The target is a DNA-binding transcriptional regulator of the MarR family from Bauldia litoralis, and the sequence below may be only one domain of it. MarR proteins are bacterial regulators that typically bind DNA as dimers.

Target sequence: MQRRNASLHLLLHTAHLVEEALRDDFAAIGIQPRQARVLDTLERLGSVTQAEMARAHSVTAASMSTMIDRLADAGLVERRQHPQRRRDHIVSLTARGRDLLGAVDQVWQRCDERIESLIGKRQAKEYFATTRALRDGLGGEAPHRRAAKTAG

The binder is an 89-residue minibinder, and the starting design is the first current lead.

Starting design: DTSIVKNLIKFMRKLLKKLKKGPDTKAQLKDLQSRMRIAMGAFKYAMKRDDVSPEEKEELRKLMKEVQEEAKKVAEEYKKKFKKEKGEE

The two are predicted to dock like this:
């Protein structure tokens, strides 16, 4: 007999297991999965403020600031003060950060291939589509849309 | 950085061990291929870095050569085994 929250626990546990499985792959290229997601966002958008990045990744400003510090120390990103908002910074990829993106893409591709091998290609496609629909319904639109409807 | 080279060496040595054992299934062969792509990308990235010493780069080159040679053997051995059947109907 399953309790009411069994499906949510499956979703959260699966996400944890996937990220754990990716940790060794990303370690081989010198970053963590969360850092890889930040690099992917910068590739799509070119440059992004730290405030926008924190919102897009659903983390605190302090947590994002720490992560950006580490990425900058590794030479993967650079930042400059926002011209109008002195407490904010604009972040962009360096050449080194851009050089790493090919390896990052291979890690993500391997993740998808592993999922396909476990549940089959058709079921994996349906899973990814359904998961995307759920993300969008929860308001997790990709940052590149810049749904910067500031008038709202 | 020393930690990125250490982790890459560990990843490549694990891959080399798996390549020498050889895949038993097509799924295992695909897994080895994906690991190879990651290792190659990480290797190219490490070779571009100024903070990876010449000694570390040489170690990575030797290990990558071993991995590539073993991967070539695996690819030849299993090429015909996993070749798709064509011409049904």
């Amino acid at each position: 007999m399953q309790r009411r929250n069994a499906s949510l626990h499956l979703l959260l546990h699966t996400a944890h297991l996937v990220e754990e499985a990716l940790r060794d792959d990303f370690a081989a290229i010198g970053i963590q999965p969360r850092q890889a997601r930040v690099l992917d966002t910068l590739e799509r958008l070119g440059s992004v403020t730290q405030a926008e990045m924190a919102r897009a990744h659903s983390v605190t400003a302090a947590s994002m600031s720490t992560m950006i510090d580490r990425l900058a120390d590794a030479g993967l990103v650079e930042r400059r003060q926002h011209p109008q908002r002195r407490r904010d910074h604009i972040v962009s990829l360096t050449a080194r950060g851009r050089d790493l993106l090919g390896a990052v893409d291979q890690v993500w591709q391997r993740c998808d291939e592993r999922i396909e091998s476990l549940i089959g290609k058709r079921q994996a496609k349906e899973y990814f589509a359904t998961t995307r629909a759920l993300r969008d319904g929860l308001g997790g639109e990709a940052p590149h849309r810049r749904a910067a409807k500031t008038a709202g | 950085d020393t930690s990125i080279v250490k982790n890459l060496i560990k990843f490549m040595r694990k891959l080399l061990k798996k390549l020498k054992k050889g895949p038993d299934t097509k799924a295992q062969l695909k897994d080895l291929q994906s690991r190879m792509r990651i290792a190659m990308g990480a290797f190219k990235y490490a070779m571009k870095r100024d903070d990876v010493s010449p000694e570390e780069k040489e170690e990575l080159r030797k290990l990558m050569k071993e991995v590539q040679e073993e991967a070539k053997k695996v690819a030849e051995e299993y090429k015909k085994k996993f070749k798709k059947e064509k011409g049904e109907e």

Everything here, structures and outcomes alike, is a computed prediction; nothing has been measured in an assay.

The site lies mostly on target helices and mixes three kinds of surface. There are acids (D24, D25, D99, E113), arginines (R96, R110, R114), and a small, mostly greasy strip that includes A27, A28, I29, L100, A103 and V107, with G30 in a loop beside it. The binder meets it with two helices. Helix 1 places I4, N7 and F11 near the target's D25 to G30 stretch. Helix 2 runs along the rest: R37 pairs with the target's E113, K48 pairs with its D99, and I38 packs among D25, Q106, V107 and R110.

## Variant 1: Y45L and R49Y

Both mutations sit toward the end of binder helix 2. Y45 packs on the target's R96, D99 and L100, while R49 sits close to R96, positive charge facing positive charge.

In the presence of Y45L and R49Y, predicted binding to the target appears greatly enhanced, and this variant becomes the current lead. L45 still packs on D99 and L100 but leaves R96. Y49 now packs on R96 and hydrogen-bonds to D99. A likely reason is that a repulsive pairing gives way to a neutral aromatic side chain, though the two mutations are not tested apart.

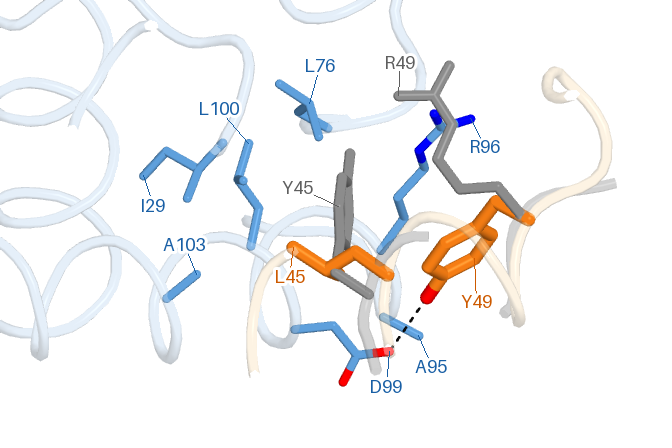
Y45L and R49Y near the target's R96, D99 and L100, with the old side chains in gray, the new ones in orange and the target's residues in blue. In every panel, a dashed line is a polar contact in that particular model; the discussion ignores those that don't recur across predictions.

## Variant 2: A42P

A42 lies in the middle of binder helix 2, where its small side chain packs on the target's I29.

Summary for A42P: a large predicted setback, so the lead stays as it was. P42 still packs on I29 and even adds A103, but helix 1 suffers: I4 loses G30, N7 loses A27 and F11 loses D24. Proline fits poorly in the middle of a helix, so a disturbed binder backbone is the probable cause.

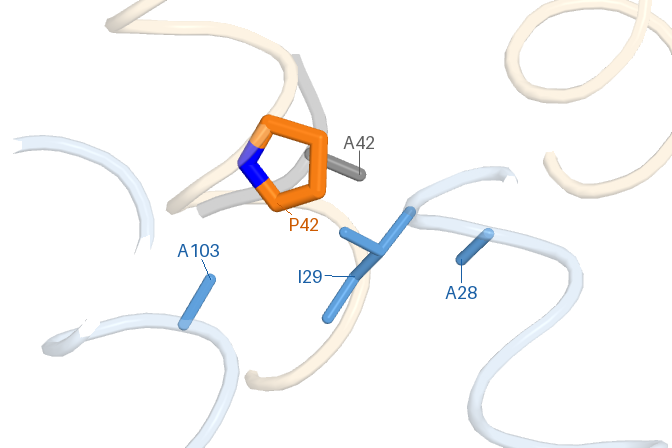
A42P beside the target's A28, I29 and A103.

## Variant 3: F11Y

F11, on binder helix 1, packs on the target's D24, D25 and A28. The mutation keeps the aromatic ring and adds a hydroxyl group.

F11Y is predicted to be favorable for binding, and it joins the current lead. Y11 keeps all three packing contacts and gains a hydrogen bond to D25. That polar contact with an acid plausibly explains the gain, even though S34 loses its hydrogen bond to the target's R110.

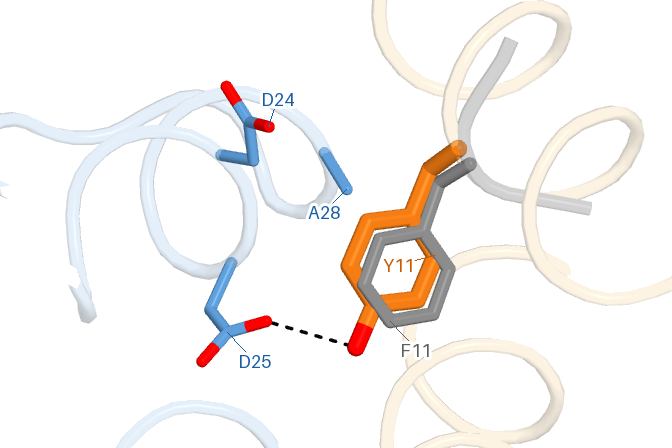
F11Y beside the target's D24, D25 and A28.

## Variant 4: K30H and A42Y

K30, near the start of binder helix 2, only grazes the target's E113. A42 again begins packed on I29, and this time it becomes a large aromatic residue.

Logged K30H and A42Y. Predicted affinity for the target: much worsened, and the lead is unchanged. H30 has no steady contact. Y42 packs on A28, I29 and A103, yet I4 loses G30, N7 loses A27 and R37 loses its packing on Q106. Tyrosine may simply be too bulky here, but the pair leaves the blame unassigned.

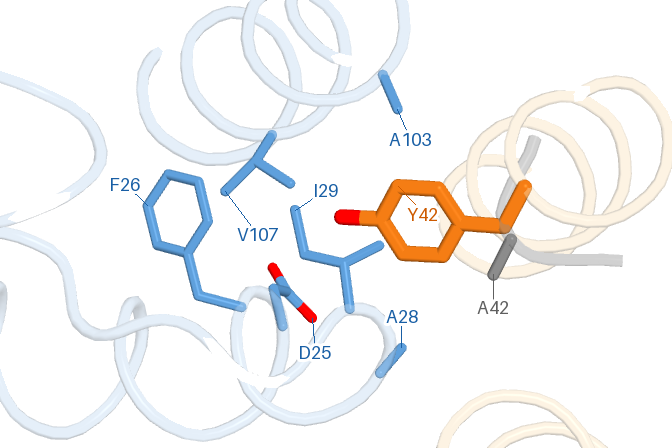
A42Y among the target's A28, I29, A103 and V107.

## Variant 5: Y11E

Position 11 is revisited, now from the tyrosine in the lead, which packs on the target's D24, D25 and A28 and hydrogen-bonds to D25. Glutamate replaces the ring with a negative charge.

In the presence of Y11E, predicted binding to the target appears greatly diminished, and the lead keeps Y11. E11 packs only on A28. Nearby, K14 loses its salt bridge with D24 and N7 loses A27, while new hydrogen bonds to R110 from S34 and the backbone of D31 do not compensate. Repulsion between E11 and the two target aspartates is the likely problem.

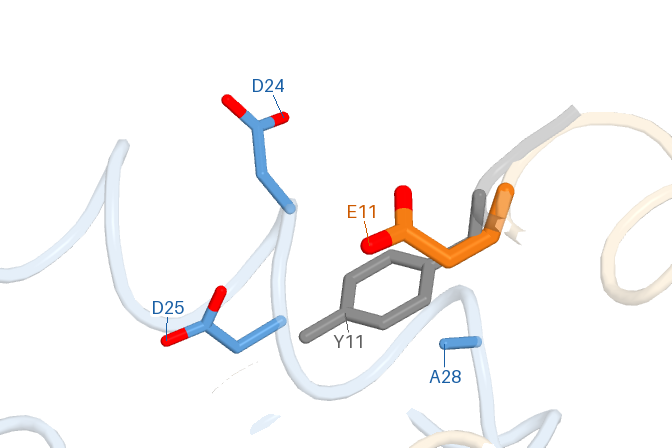
Y11E facing the target's D24, D25 and A28.

## Variant 6: I4Y, K30Y, G41F and K48H

I4 packs on the target's G30, K30 skims E113, G41 has no steady contact, and K48 forms a salt bridge with D99. Three of these positions receive aromatic residues, and K48 becomes histidine.

Summary for this set: a large predicted setback, with no change to the lead. Y4 reaches I29 as well as G30, and F41 packs on G102, A103 and Q106. Y30 touches nothing steadily, and H48 merely brushes D99. R37 also loses its packing on Q106, and A42 comes away from I29. Added bulk and a weakened charge pair could both contribute, but the variant cannot separate them.

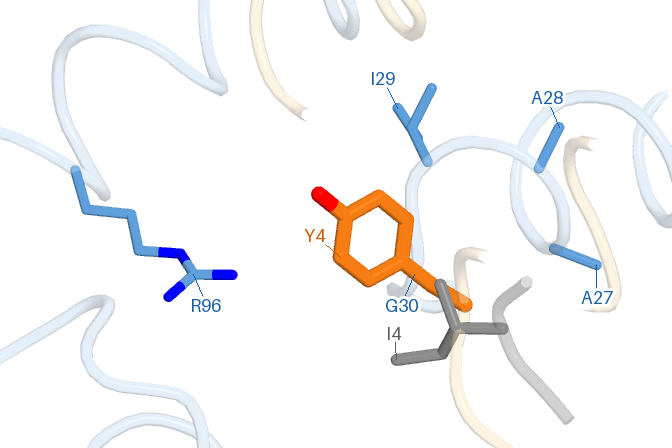
I4Y near the target's A28, I29 and G30.

## Variant 7: I4M

Here I4, near the start of binder helix 1, is changed alone. It packs on the target's G30, and methionine is also hydrophobic but more flexible.

I4M is predicted to be neutral for binding, so the lead stands. M4 packs on G30 just as isoleucine does, and S34 regains a hydrogen bond to R110. Similar greasy character probably explains the even result.

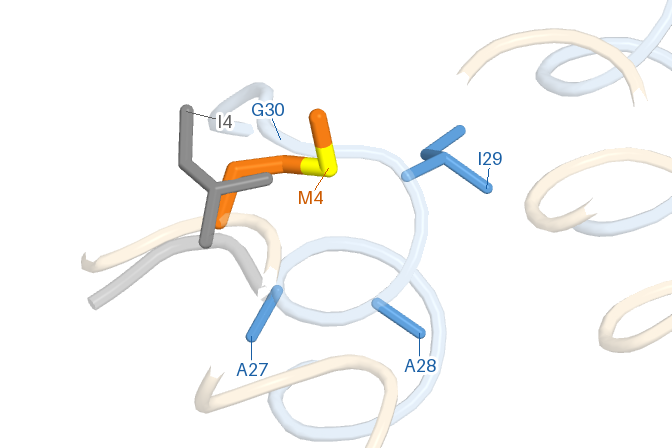
I4M beside the target's A27, A28, I29 and G30.

## Variant 8: K14R

K14, one turn along helix 1 from Y11, forms a salt bridge with the target's D24. The mutation exchanges one positive side chain for another.

Logged K14R. Predicted affinity for the target: maintained, with the lead left alone. R14 makes the same salt bridge with D24, which suggests that the positive charge matters more here than the side chain carrying it.

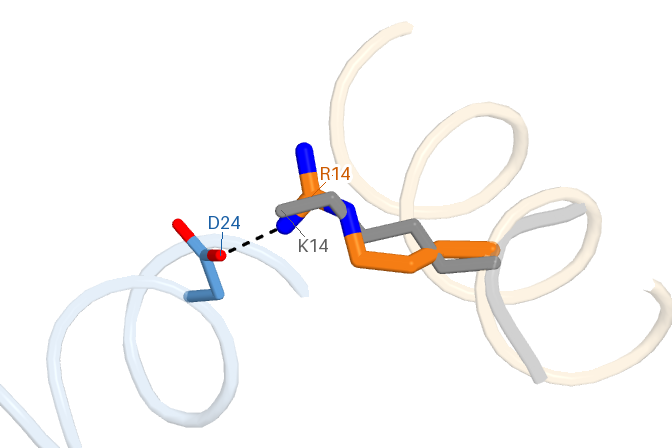
K14R facing the target's D24.

## Variant 9: R37N, I38V, L45M and K48I

All four positions lie on binder helix 2. R37 holds the target's Q106 and E113, I38 packs on D25, Q106, V107 and R110, L45 packs on D99 and L100, and K48 pairs with D99.

With these four mutations present, predicted binding to the target appears diminished, and the lead is retained. V38 and M45 keep the packing of the residues they replace. N37 only skirts Q106 and loses E113, while I48 has no steady contact. The loss of two salt bridges is the likeliest reason, though the mutations come as a group.

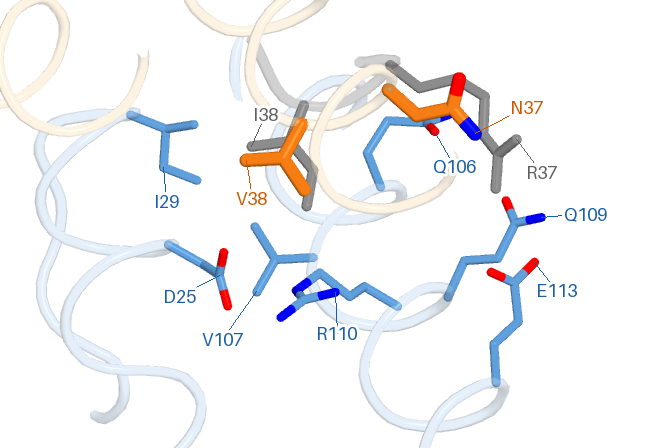
R37N and I38V near the target's D25, Q106, V107, R110 and E113.

## Variant 10: D1S, S34A, G41A and L45Y

D1 and G41 have no steady contacts. S34 packs on the target's R110, and L45 packs on D99 and L100. The last mutation restores the starting design's tyrosine at 45, this time with Y49 close by.

Summary for this set: a predicted improvement, and it becomes the current lead. S1 remains free of contacts, A34 still packs on R110, and A41 now packs on A103. Y45 packs on R96, D99 and L100 and hydrogen-bonds to R96. The added polar and aromatic contact at 45 is a plausible contributor, but the gain belongs to the set.

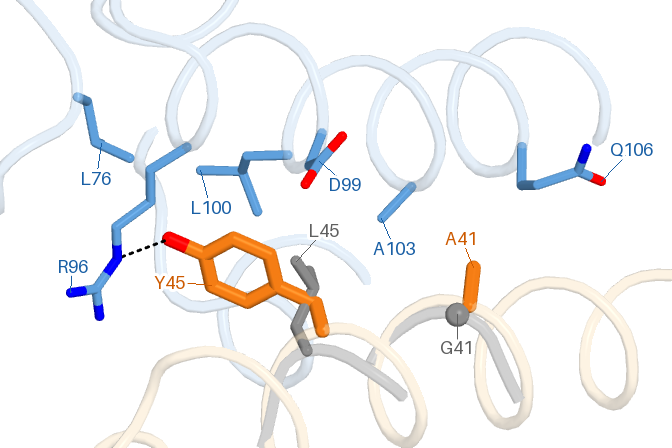
L45Y and G41A near the target's R96, D99, L100 and A103.

## Variant 11: I9M and D50E

I9, on helix 1, has no steady target contact. D50, in the loop after helix 2, forms a salt bridge with the target's R96.

Together, I9M and D50E are predicted to be neutral for binding, and the lead does not change. M9 still touches nothing steadily, and E50 keeps the salt bridge. Conserving the negative charge probably preserves that contact.

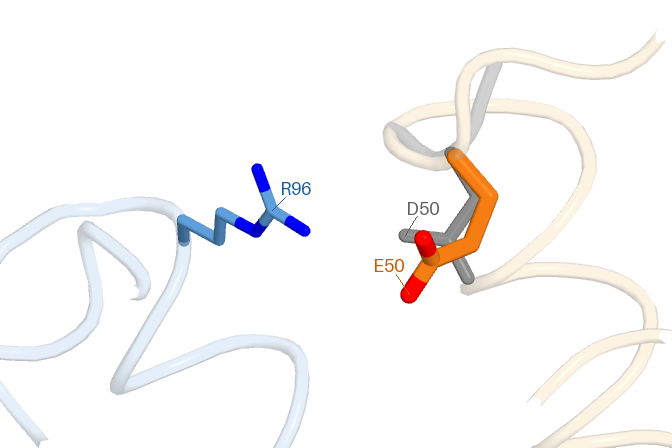
D50E beside the target's R96.

## Variant 12: K83G

K83 sits in a loop near the binder's far end, with no steady target contact.

Logged K83G. Predicted affinity for the target: maintained, so the lead carries on unchanged. G83 makes no steady contact either, which fits a position away from the interface.

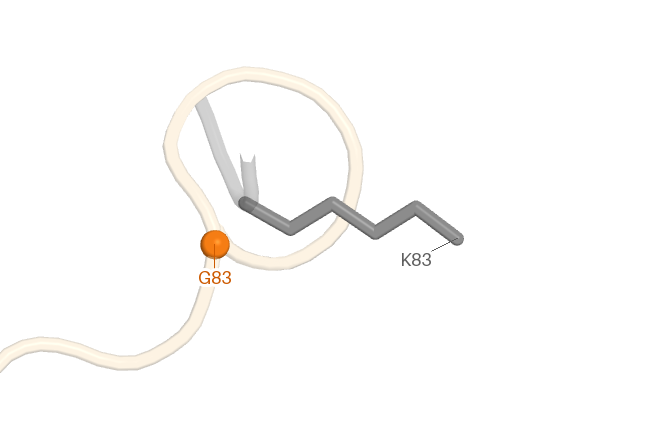
K83G, with no target residue close enough to be drawn.

## Variant 13: Y11N and Y49Q

Both tyrosines contact target acids. Y11 packs on D24, D25 and A28 and hydrogen-bonds to D25; Y49 packs on R96 and D99 and hydrogen-bonds to D99. Each becomes a smaller polar amide.

In the presence of Y11N and Y49Q, predicted binding to the target appears greatly diminished, and the lead keeps both tyrosines. N11 packs only on A28. Q49 packs on and hydrogen-bonds to R96 but loses D99, and I4 loses G30. Amides lack the broad ring of tyrosine, which may explain the lost packing; the share owed to each position is unknown.

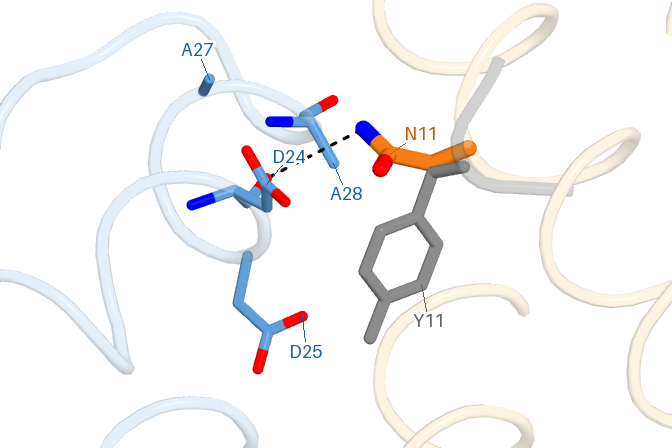
Y11N near the target's D24, D25, A27 and A28.

## Variant 14: A34P, R37E, Y45A and Y49R

A34 packs on the target's R110. R37 holds Q106 and E113, Y45 engages R96, D99 and L100, and Y49 engages R96 and D99.

Summary for this set: a large predicted setback, and the lead remains in place. P34 still packs on R110. E37 keeps its packing on Q106 but loses the salt bridge with E113, A45 just grazes L100, and R49 again puts a positive charge beside R96. Lost aromatic contact and mismatched charges are likely factors, with no way to rank them.

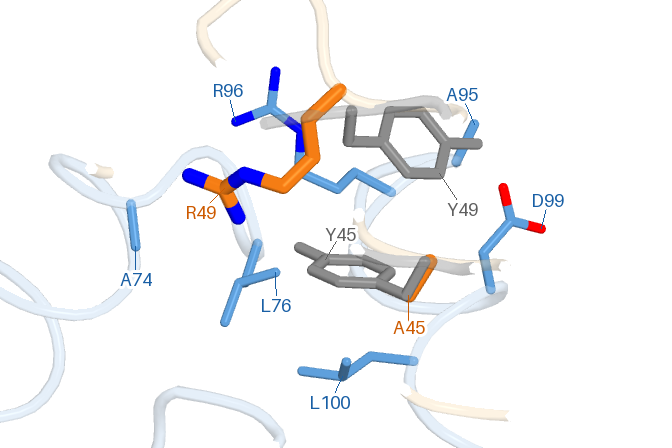
Y45A and Y49R near the target's R96, D99 and L100.

## Variant 15: I4M

The same mutation as before is now made on the newer lead, where I4 still packs on the target's G30.

I4M is again predicted to be neutral for binding, and the lead keeps isoleucine. M4 packs on A28 and I29 as well as G30, so its wider contact brings no predicted gain. The contacts alone do not explain why.

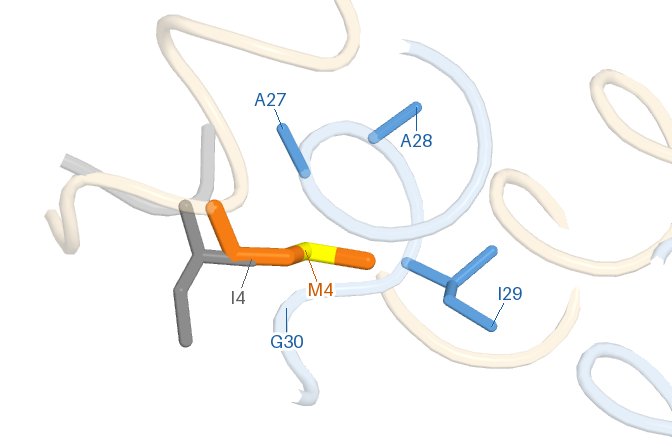
I4M beside the target's A28, I29 and G30.

## The overall best

The best design is the one that emerged with D1S, S34A, G41A and L45Y. Relative to the starting design it carries D1S, F11Y, S34A, G41A and R49Y, with Y45 back in place. It is predicted to bind far better than the start, through a confidently modelled interface.

Final design: STSIVKNLIKYMRKLLKKLKKGPDTKAQLKDLQARMRIAMAAFKYAMKYDDVSPEEKEELRKLMKEVQEEAKKVAEEYKKKFKKEKGEE

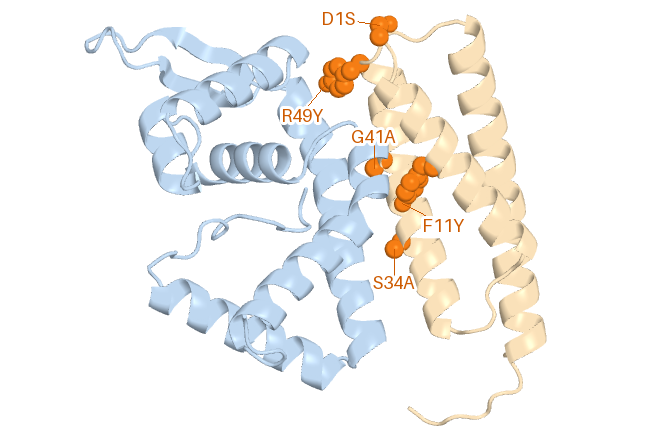
The whole final complex, with the target in pale blue, the binder in pale orange and the side chains that differ from the start as orange spheres.

## What this target wants from a binder

The predictions favor an aromatic residue with a polar group at binder position 11, facing the target's D24 and D25. Tyrosine improves on phenylalanine there, and glutamate alone is strongly unfavorable. At position 14, either lysine or arginine serves to pair with D24.

Around the target's R96 and D99, the best design uses Y45 and Y49 together. Leucine at 45 also appears in an improved variant, so tyrosine is not strictly required there. Arginine at 49 places like charges together and is best avoided, although its cost was never isolated. An acid at 50, aspartate or glutamate, suits R96.

Positive residues at 37 and 48 match the target's E113 and D99. Replacements that weaken or lose those pairings appear only in unfavorable variants, always alongside other mutations. I38 supplies greasy packing, which valine can keep.

Where the helices pass close to the target, small residues are the safer choice. Alanine suits position 42; proline there is strongly unfavorable, and tyrosine appears only in a poor pair. Alanine is also compatible with 34 and 41. Position 4 accepts isoleucine or methionine, and position 83 seems free to vary.